Side-chain changes in a helical minibinder directed against ThiS

A binder for this site on ThiS, a protein from Bacillales, had to cover nonpolar side chains on strands and loops without stranding the charged and polar groups among them. Burying a hydrocarbon surface is generally favorable, whereas burying a polar group costs hydration that a new partner must repay. All statements about binding here were inferred from computed structures, and nothing was measured experimentally.

The target sequence was: MKLFINGEEMIVPDDVTNVEQLLAYFKLNNKVGIVERNQVIVDRSLHAEEAVTNEDRIEIVQFVGGG

The starting design, a minibinder of 94 residues, was: SRKEELLEEIEELVDDFGREIDEWREYARKYAPDDIKFRRLLNQAKFLYDEAKEFLERDAPEEELEEALKNIERILRILRRNFEKIEEKLEKQQ

Computed backbone of the complex, before any changes:
Amino acid sequence: MKLFINGEEMIVPDDVTNVEQLLAYFKLNNKVGIVERNQVIVDRSLHAEEAVTNEDRIEIVQFVGGG
Amino acid sequence: SRKEELLEEIEELVDDFGREIDEWREYARKYAPDDIKFRRLLNQAKFLYDEAKEFLERDAPEEELEEALKNIERILRILRRNFEKIEEKLEKQQ
């Protein structure tokens, strides 16, 4: 499927079907600060329930932190 | 130095972040005490604010400070936009 991630067009495998799987595909699971899908923030507890669909616009902001 | 400038910018940004969370929390308490979307957004904002405060306590190298500044600025823009949307909807219901 085709997604727009941080303003860039990207092709991801069709077996990536939700935000959690999308973050895993990019190896970002431990570094994500915020995810916005189609201008709506996806709550951290709902990443696995938020479907991704063709041509979605997704903002992924990494957070360099932790403790 | 560049590192000191970055730390100062991040501290100011995190201070602004904390003040905005207080304002959003007061707005929610007064006008939307039971709104689940507002509560979830506040919880996420607080989590991110706490992460930023903890980051400032580390002695991070300059490259991490540059990345953190950009990421926190972007996170704040996204949060502000989302809070504005909820507030606008609530104001139209009044």

The binder presented its second and third helices to the target. Its Leu48, Phe55, Ile75, Ile78 and Leu79 faced a largely nonpolar surface that included the target's Gly33, Ile34, Ile41, Val61, Phe63 and Val64. Binder Arg74 and Arg81 formed salt bridges with target Glu59 and Glu36, respectively. A script chose the edits, all in the binder, and each variant was built from and compared with the best design so far, called the incumbent.

1. F55Y, L79K and N82E together were predicted to be severely damaging. Binder Phe55 had rested on target Val64 and Gly65, Leu79 had covered target Ile34, and Asn82 had hydrogen-bonded to target Glu36 and the Ile41 backbone. The variant could not be placed reliably. A charge beside Ile34 and a carboxylate near Glu36 were both plausible liabilities, but their effects were not separated.

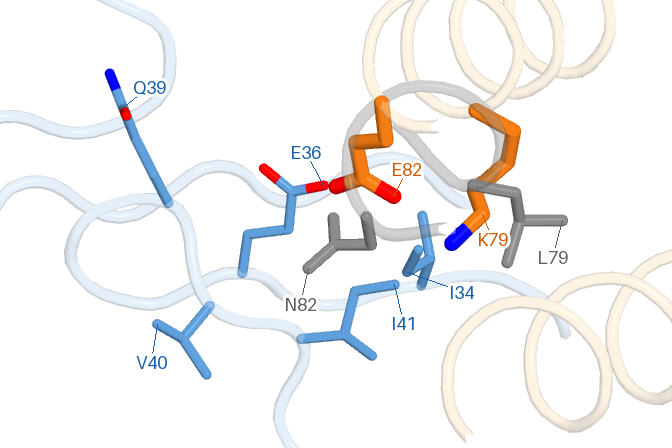
N82E and L79K near target Ile34, Glu36 and Ile41, with old side chains in gray, new ones in orange and target residues in blue. Only one of the repeated predictions is pictured each time, with dashes for its possible hydrogen bonds; the text counts only contacts that most of the models share.

2. The variant carrying R40L, E64Y and L79W scored below the incumbent. On the second helix, binder Arg40 had lain against target Asp43; on the third, Glu64 had only grazed target Val64, and Leu79 had met target Ile34. No dependable binding geometry emerged, so losing the positive charge and adding aromatic bulk remained untested explanations.

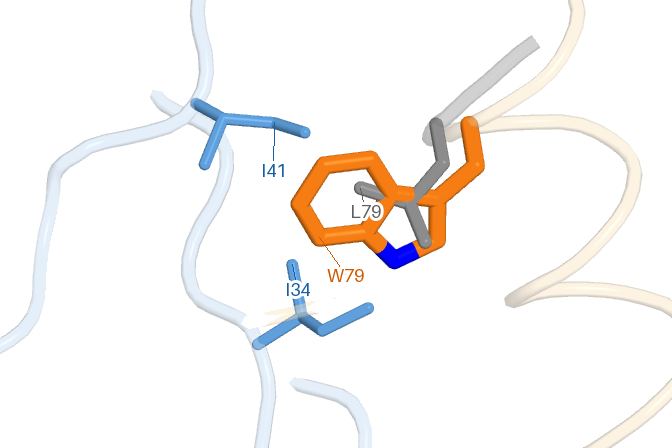
L79W beside target Ile34 and Ile41.

3. E51N, R74K and K85R were jointly computed to be favorable, and the variant became the incumbent. Binder Asn51 kept the glutamate's contact with target Phe63 and added Val32. Lys74 preserved the salt bridge to target Glu59, though without the arginine's hydrogen bond to Asn6, and Arg85 still bonded to the target's Gln39 backbone. Binder Phe47 and Ala52 also gained contacts with Val32 and Phe63, respectively. Removing a charge beside this nonpolar patch may have helped, but no edit was isolated.

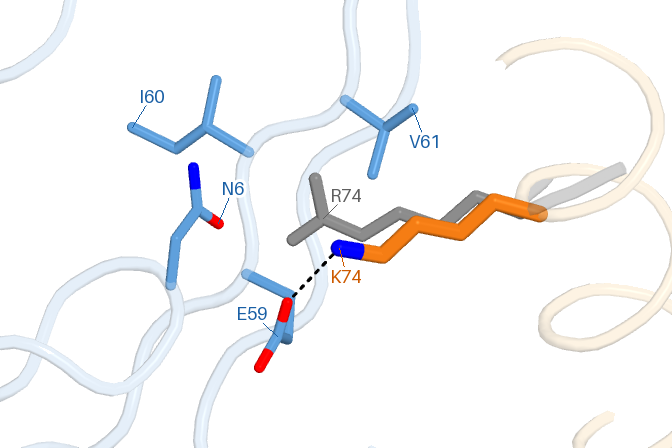
R74K with target Asn6, Glu59 and Val61.

4. With I78L alone, predicted binding was improved, and the edit was carried forward. This third-helix side chain left target Ile34 and Ile41 to lie against Glu36. Binder Leu48 now reached Ile34, while Gln44 and Phe55 gained packing on target Arg44 and Gly65. Conversely, binder Asn51 lost target Val32, Ala52 lost Phe63, and Asn71 lost its backbone hydrogen bond to Gln62. Because leucine and isoleucine are isomers, the advantage presumably came from shape, although this mixed exchange of contacts did not clearly explain it.

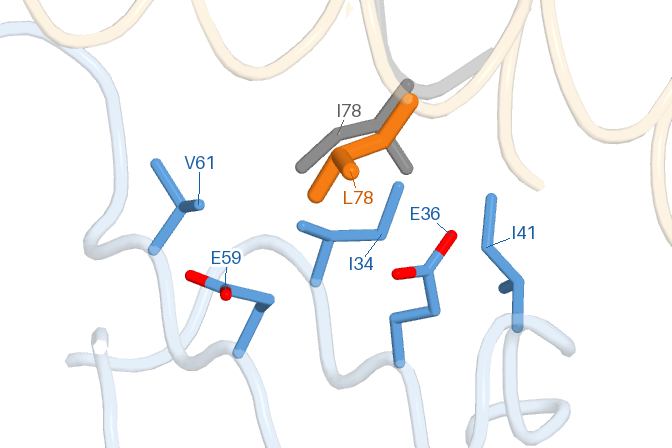
I78L among target Ile34, Glu36 and Ile41.

5. I72M scored far below the incumbent. Binder Ile72, on the third helix, had packed against target Val64, and with methionine there the prediction settled on no credible complex. Both residues are nonpolar, which suggested that the longer, more flexible chain fitted poorly in a space suited to a compact, branched one.

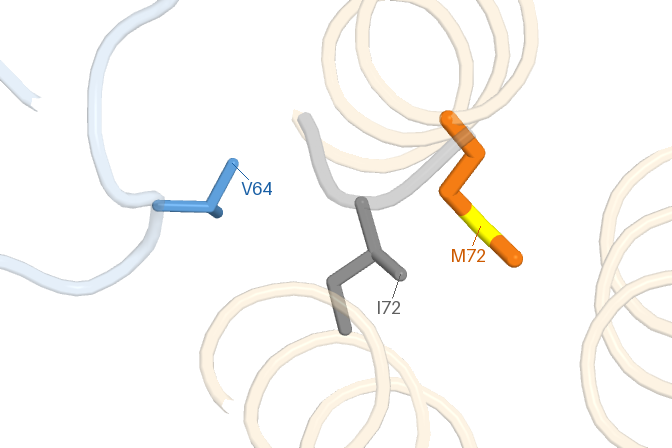
I72M next to target Val64.

6. The single edit N71F was computed to be unfavorable. Where the binder's asparagine had touched target Val61, the ring spread over Gly33, Val61, Gln62 and Phe63. However, binder Leu48 and Asn51 lost Phe63, and Phe55 shifted from target Val64 onto it. The ring seemed to gain its wider footprint by displacing its neighbors on the second helix.

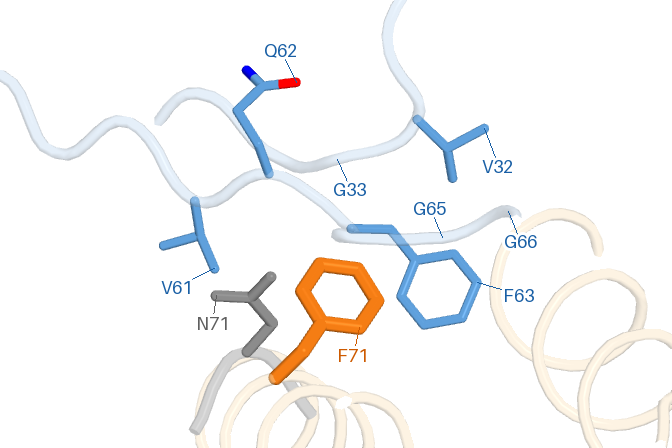
N71F facing target Gly33, Val61, Gln62 and Phe63.

7. Predicted binding was reduced by the combination of R40S, L79M and R85H. Binder Ser40 hydrogen-bonded to target Asp43, and Met79 stayed on target Ile34. His85, however, made no lasting contact where the arginine had packed on target Gln39 and bonded to its backbone, and binder Asn71 left target Val61. Shortening the long basic residues at either position could have been responsible.

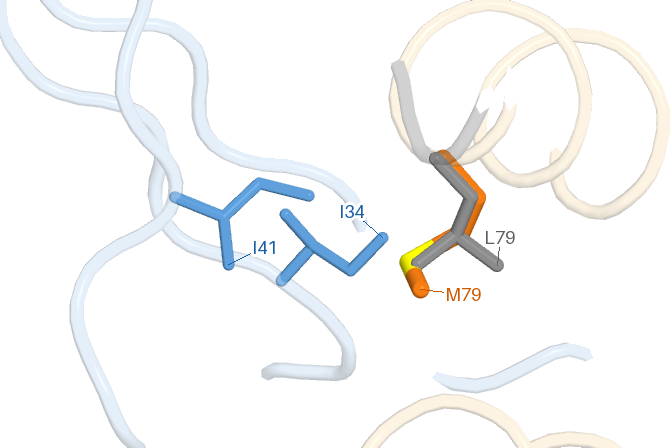
L79M against target Ile34 and Ile41.

8. K74D with R81Y was predicted to be strongly damaging. In the incumbent, binder Lys74 paired with target Glu59 and by now also bonded to Asn6, whereas the aspartate retained only packing on Val61. Binder Tyr81 exchanged the salt bridge with target Glu36 for packing and a hydrogen bond at Gln39. The likeliest reading was that these acidic target residues had lost their countercharges, with Glu59 now facing an acid.

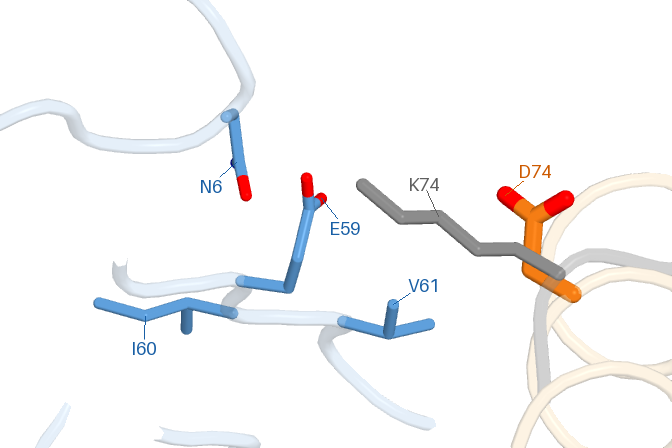
K74D near target Asn6, Glu59 and Val61.

9. Paired, N51G and L79Y scored below the incumbent. Binder Asn51 had packed on target Phe63 and, at this stage, bonded to the Val64 backbone; glycine left only a faint contact with Phe63. Tyr79 extended from target Ile34 to Ile41, while binder Gln44 lost target Asp43. Glycine tends to destabilize helices and may have outweighed the added coverage, although the tyrosine could itself have been at fault.

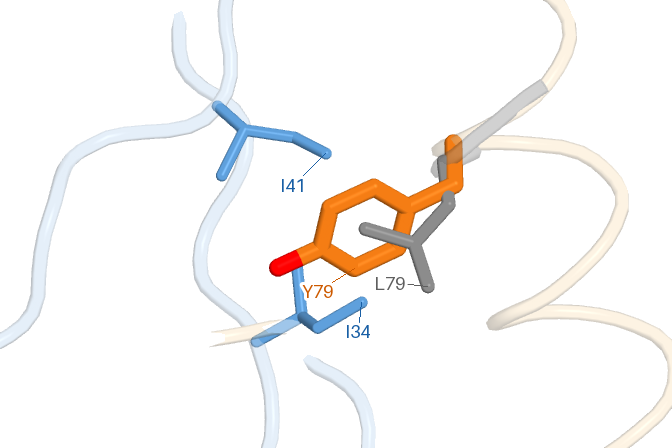
L79Y alongside target Ile34 and Ile41.

10. N51I and I72V were predicted to be tolerated, with essentially no change, and the incumbent was retained. Binder Ile51 gave up the backbone hydrogen bond to target Val64 but packed on Val32 and Phe63. Val72 moved from Val64 to Phe63, which also gained binder Ala52 and Phe55 while losing Leu48. Position 51 apparently did not require a polar group, and position 72 accepted a smaller branched residue, unless opposing effects had cancelled.

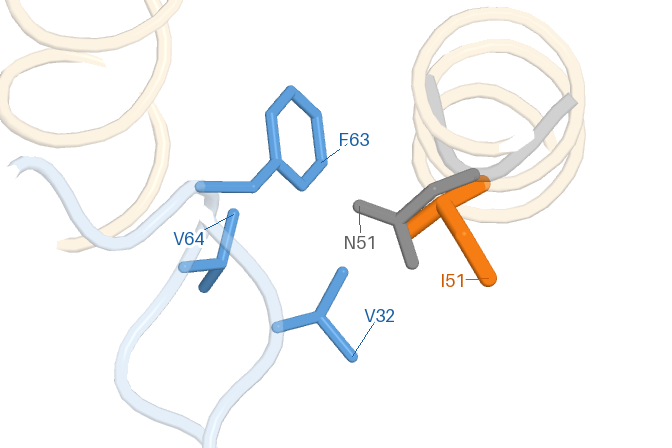
N51I beside target Val32, Phe63 and Val64.

11. L6F and I86L together were predicted to be advantageous, and this variant became the incumbent. Neither position, on the first and third helices respectively, made a persistent target contact before or after. Elsewhere, binder Arg40 gained target Leu46, Asn51 regained Val32 and Ala52 regained Phe63, while Gln44 lost Asp43, Phe55 lost Gly65 and Ile72 lost Val64. An indirect adjustment of the helical bundle was conceivable, but the contacts did not establish a cause.

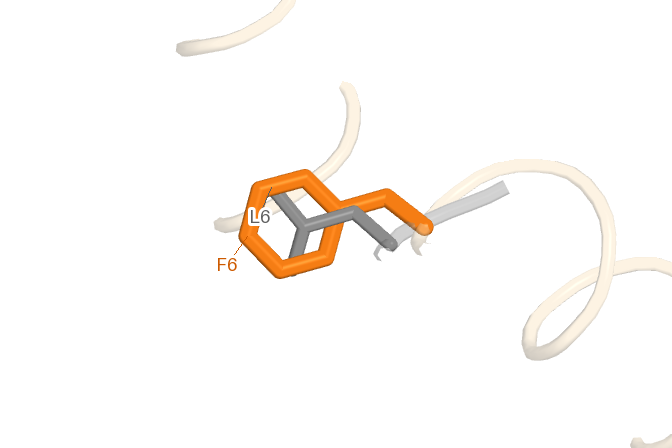
L6F, with no target residue near enough to be drawn.

12. For R40Q with N43G, predicted binding was sharply reduced. Binder Arg40 had packed on target Asp43 and Leu46, whereas binder Asn43 had no regular partner on the target. The variant's placement was too uncertain to interpret. Glutamine removed a positive charge beside an acid, and glycine may have loosened the second helix.

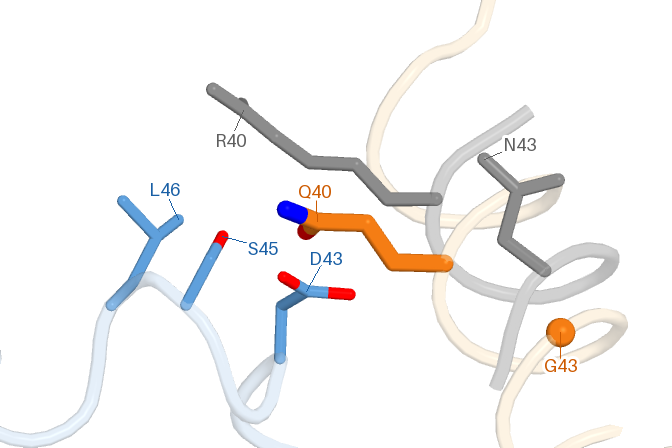
R40Q and N43G, with the variant laid onto the earlier design's pose near target Asp43, Ser45 and Leu46.

13. R58S and I75Y were computed to be highly unfavorable as a pair. Binder position 58 stayed clear of the target throughout. Ile75 had packed on target Val61 and Phe63; the tyrosine instead touched Ile34, Val61 and Val64 and hydrogen-bonded to the backbone of Gln62 and Val64. Binder Phe47 and Asn51 lost target Val32, and Ala52 lost Phe63. The new bonds may have been poor compensation for disturbed nonpolar packing, though the serine could also have contributed.

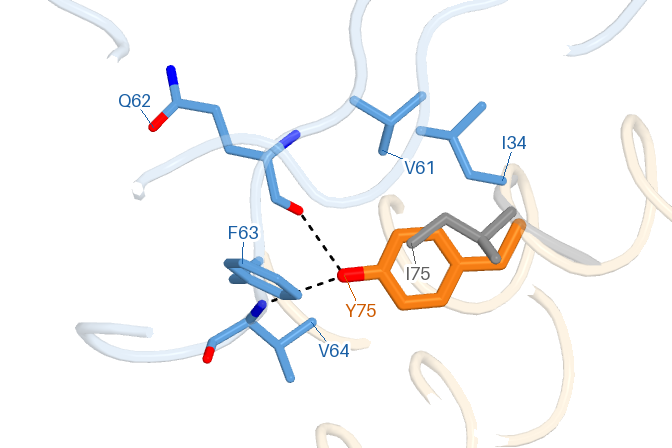
I75Y among target Ile34, Val61, Gln62, Phe63 and Val64.

14. A52Y combined with N71M fell far below the incumbent. Binder Ala52 had sat against target Phe63, which the much larger tyrosine scarcely reached. Asn71 had packed on target Val61 and Phe63 and again bonded to the Gln62 backbone; methionine lost these interactions and lay against Gln62 and Val64. Both enlargements seemed to spoil the close fit around Phe63.

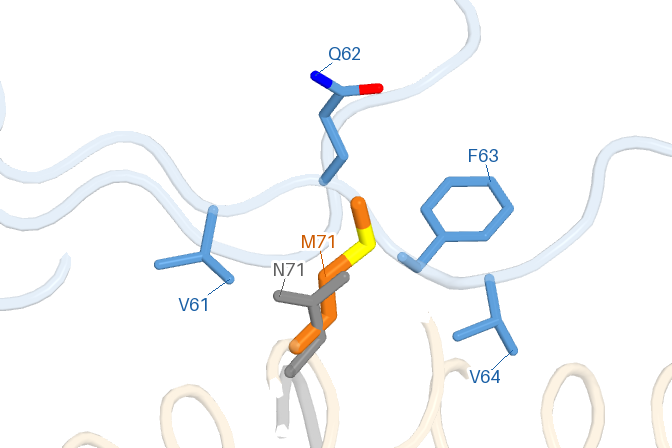
N71M near target Val61, Gln62, Phe63 and Val64.

15. L41G, N71M and I75Q were predicted to be very damaging. Glycine removed the contact of binder Leu41 with target Ile41, and Met71 touched only target Val64. Gln75 kept target Val61, reached Ile34 and bonded to the Gln62 backbone, but lost Phe63. Polar contacts appeared elsewhere, including a salt bridge from binder Arg40 to target Asp43, while second-helix packing on Val32 and Phe63 was lost. As in variant 13, added polar bonds apparently could not replace that packing.

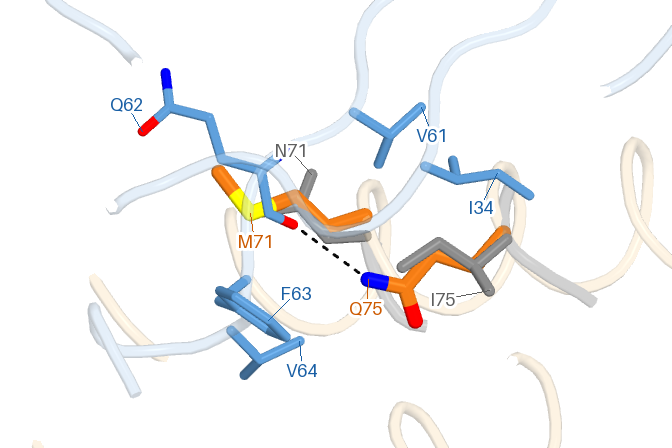
N71M and I75Q with target Ile34, Val61, Gln62, Phe63 and Val64.

16. R40Y with L48F greatly reduced predicted binding. Binder Arg40 had lain on target Asp43 and Leu46, and Leu48 on target Gly33 and Ile34. The computation yielded no trustworthy arrangement for the variant. A glycine lets a partner approach the backbone closely, so phenylalanine may have been too bulky there, but the simultaneous loss of the arginine confounded that inference.

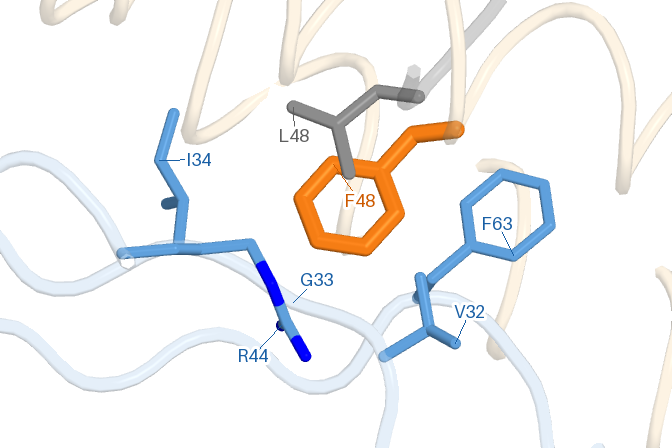
L48F, with the variant laid onto the earlier design's pose near target Val32, Gly33 and Ile34.

17. R40A by itself scored far below the incumbent. Alanine lacked both the reach and the charge that binder Arg40 had offered target Asp43 and Leu46, and the complex was no longer confidently modelled. This isolated edit suggested that the arginine had contributed to the losses in variants 2, 7, 12 and 16. Only the serine variant, which could still hydrogen-bond to Asp43, had kept a defined orientation.

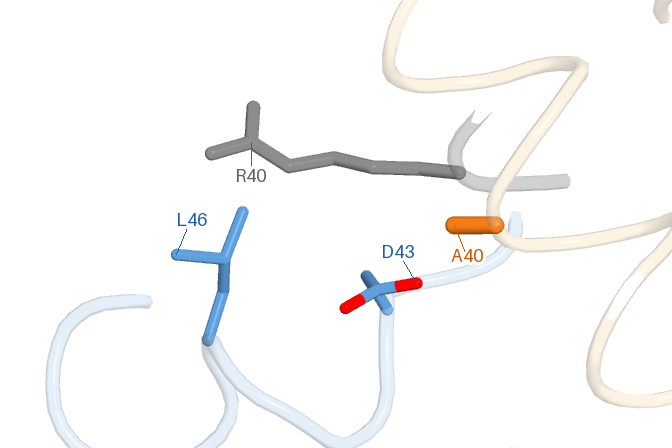
R40A, with the variant laid onto the earlier design's pose beside target Asp43 and Leu46.

18. L79N and N82M were computed to be markedly unfavorable, with a large drop from the incumbent. Binder Leu79 had covered target Ile34 and Ile41, while Asn82 had bonded to target Glu36 and the Ile41 backbone. No convincing placement was found. The edits put an amide at a nonpolar position and removed one from a hydrogen-bonding position, and either mismatch could have sufficed.

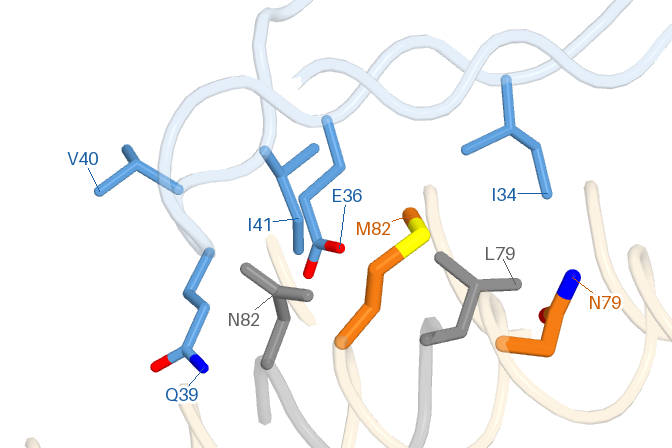
N82M and L79N near target Ile34, Glu36 and Ile41.

The best design overall was variant 11, which carried L6F, E51N, R74K, I78L, K85R and I86L. It scored far above the starting design, and its interface was predicted with confidence.

Its sequence was: SRKEEFLEEIEELVDDFGREIDEWREYARKYAPDDIKFRRLLNQAKFLYDNAKEFLERDAPEEELEEALKNIEKILRLLRRNFERLEEKLEKQQ

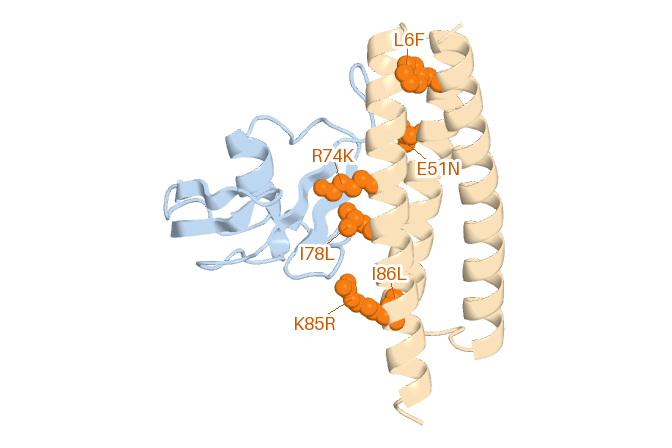
The whole final complex, with the target in pale blue, the binder in pale orange and side chains that differ from the start as orange spheres.

Taken together, the predictions favored close nonpolar packing bordered by specific polar partners. Binder Phe47, Leu48, Ala52, Phe55, Ile72, Ile75 and Leu79 covered target Val32, Gly33, Ile34, Ile41, Val61, Phe63 and Val64. Within this layer they favored a small residue at 52, a compact branched one at 72 and moderately sized aliphatic ones at 48, 75 and 79, although most of that evidence came from combined edits. Leucine was preferred to isoleucine at 78, despite making no steady contact in the final complex. Position 51 accommodated asparagine or isoleucine.

Among the polar positions, the clearest predicted requirement was binder Arg40 beside target Asp43 and Leu46. The predictions also favored a basic residue at 74 for target Glu59, a long basic one at 85 for Gln39, and asparagines at 71 and 82 for the Gln62 backbone and for Glu36 and the Ile41 backbone, respectively. They argued against glycine in the second helix, acids facing the target's glutamates, polar replacements at 75 and 79, and enlarged side chains around Phe63, even when these added contacts of their own.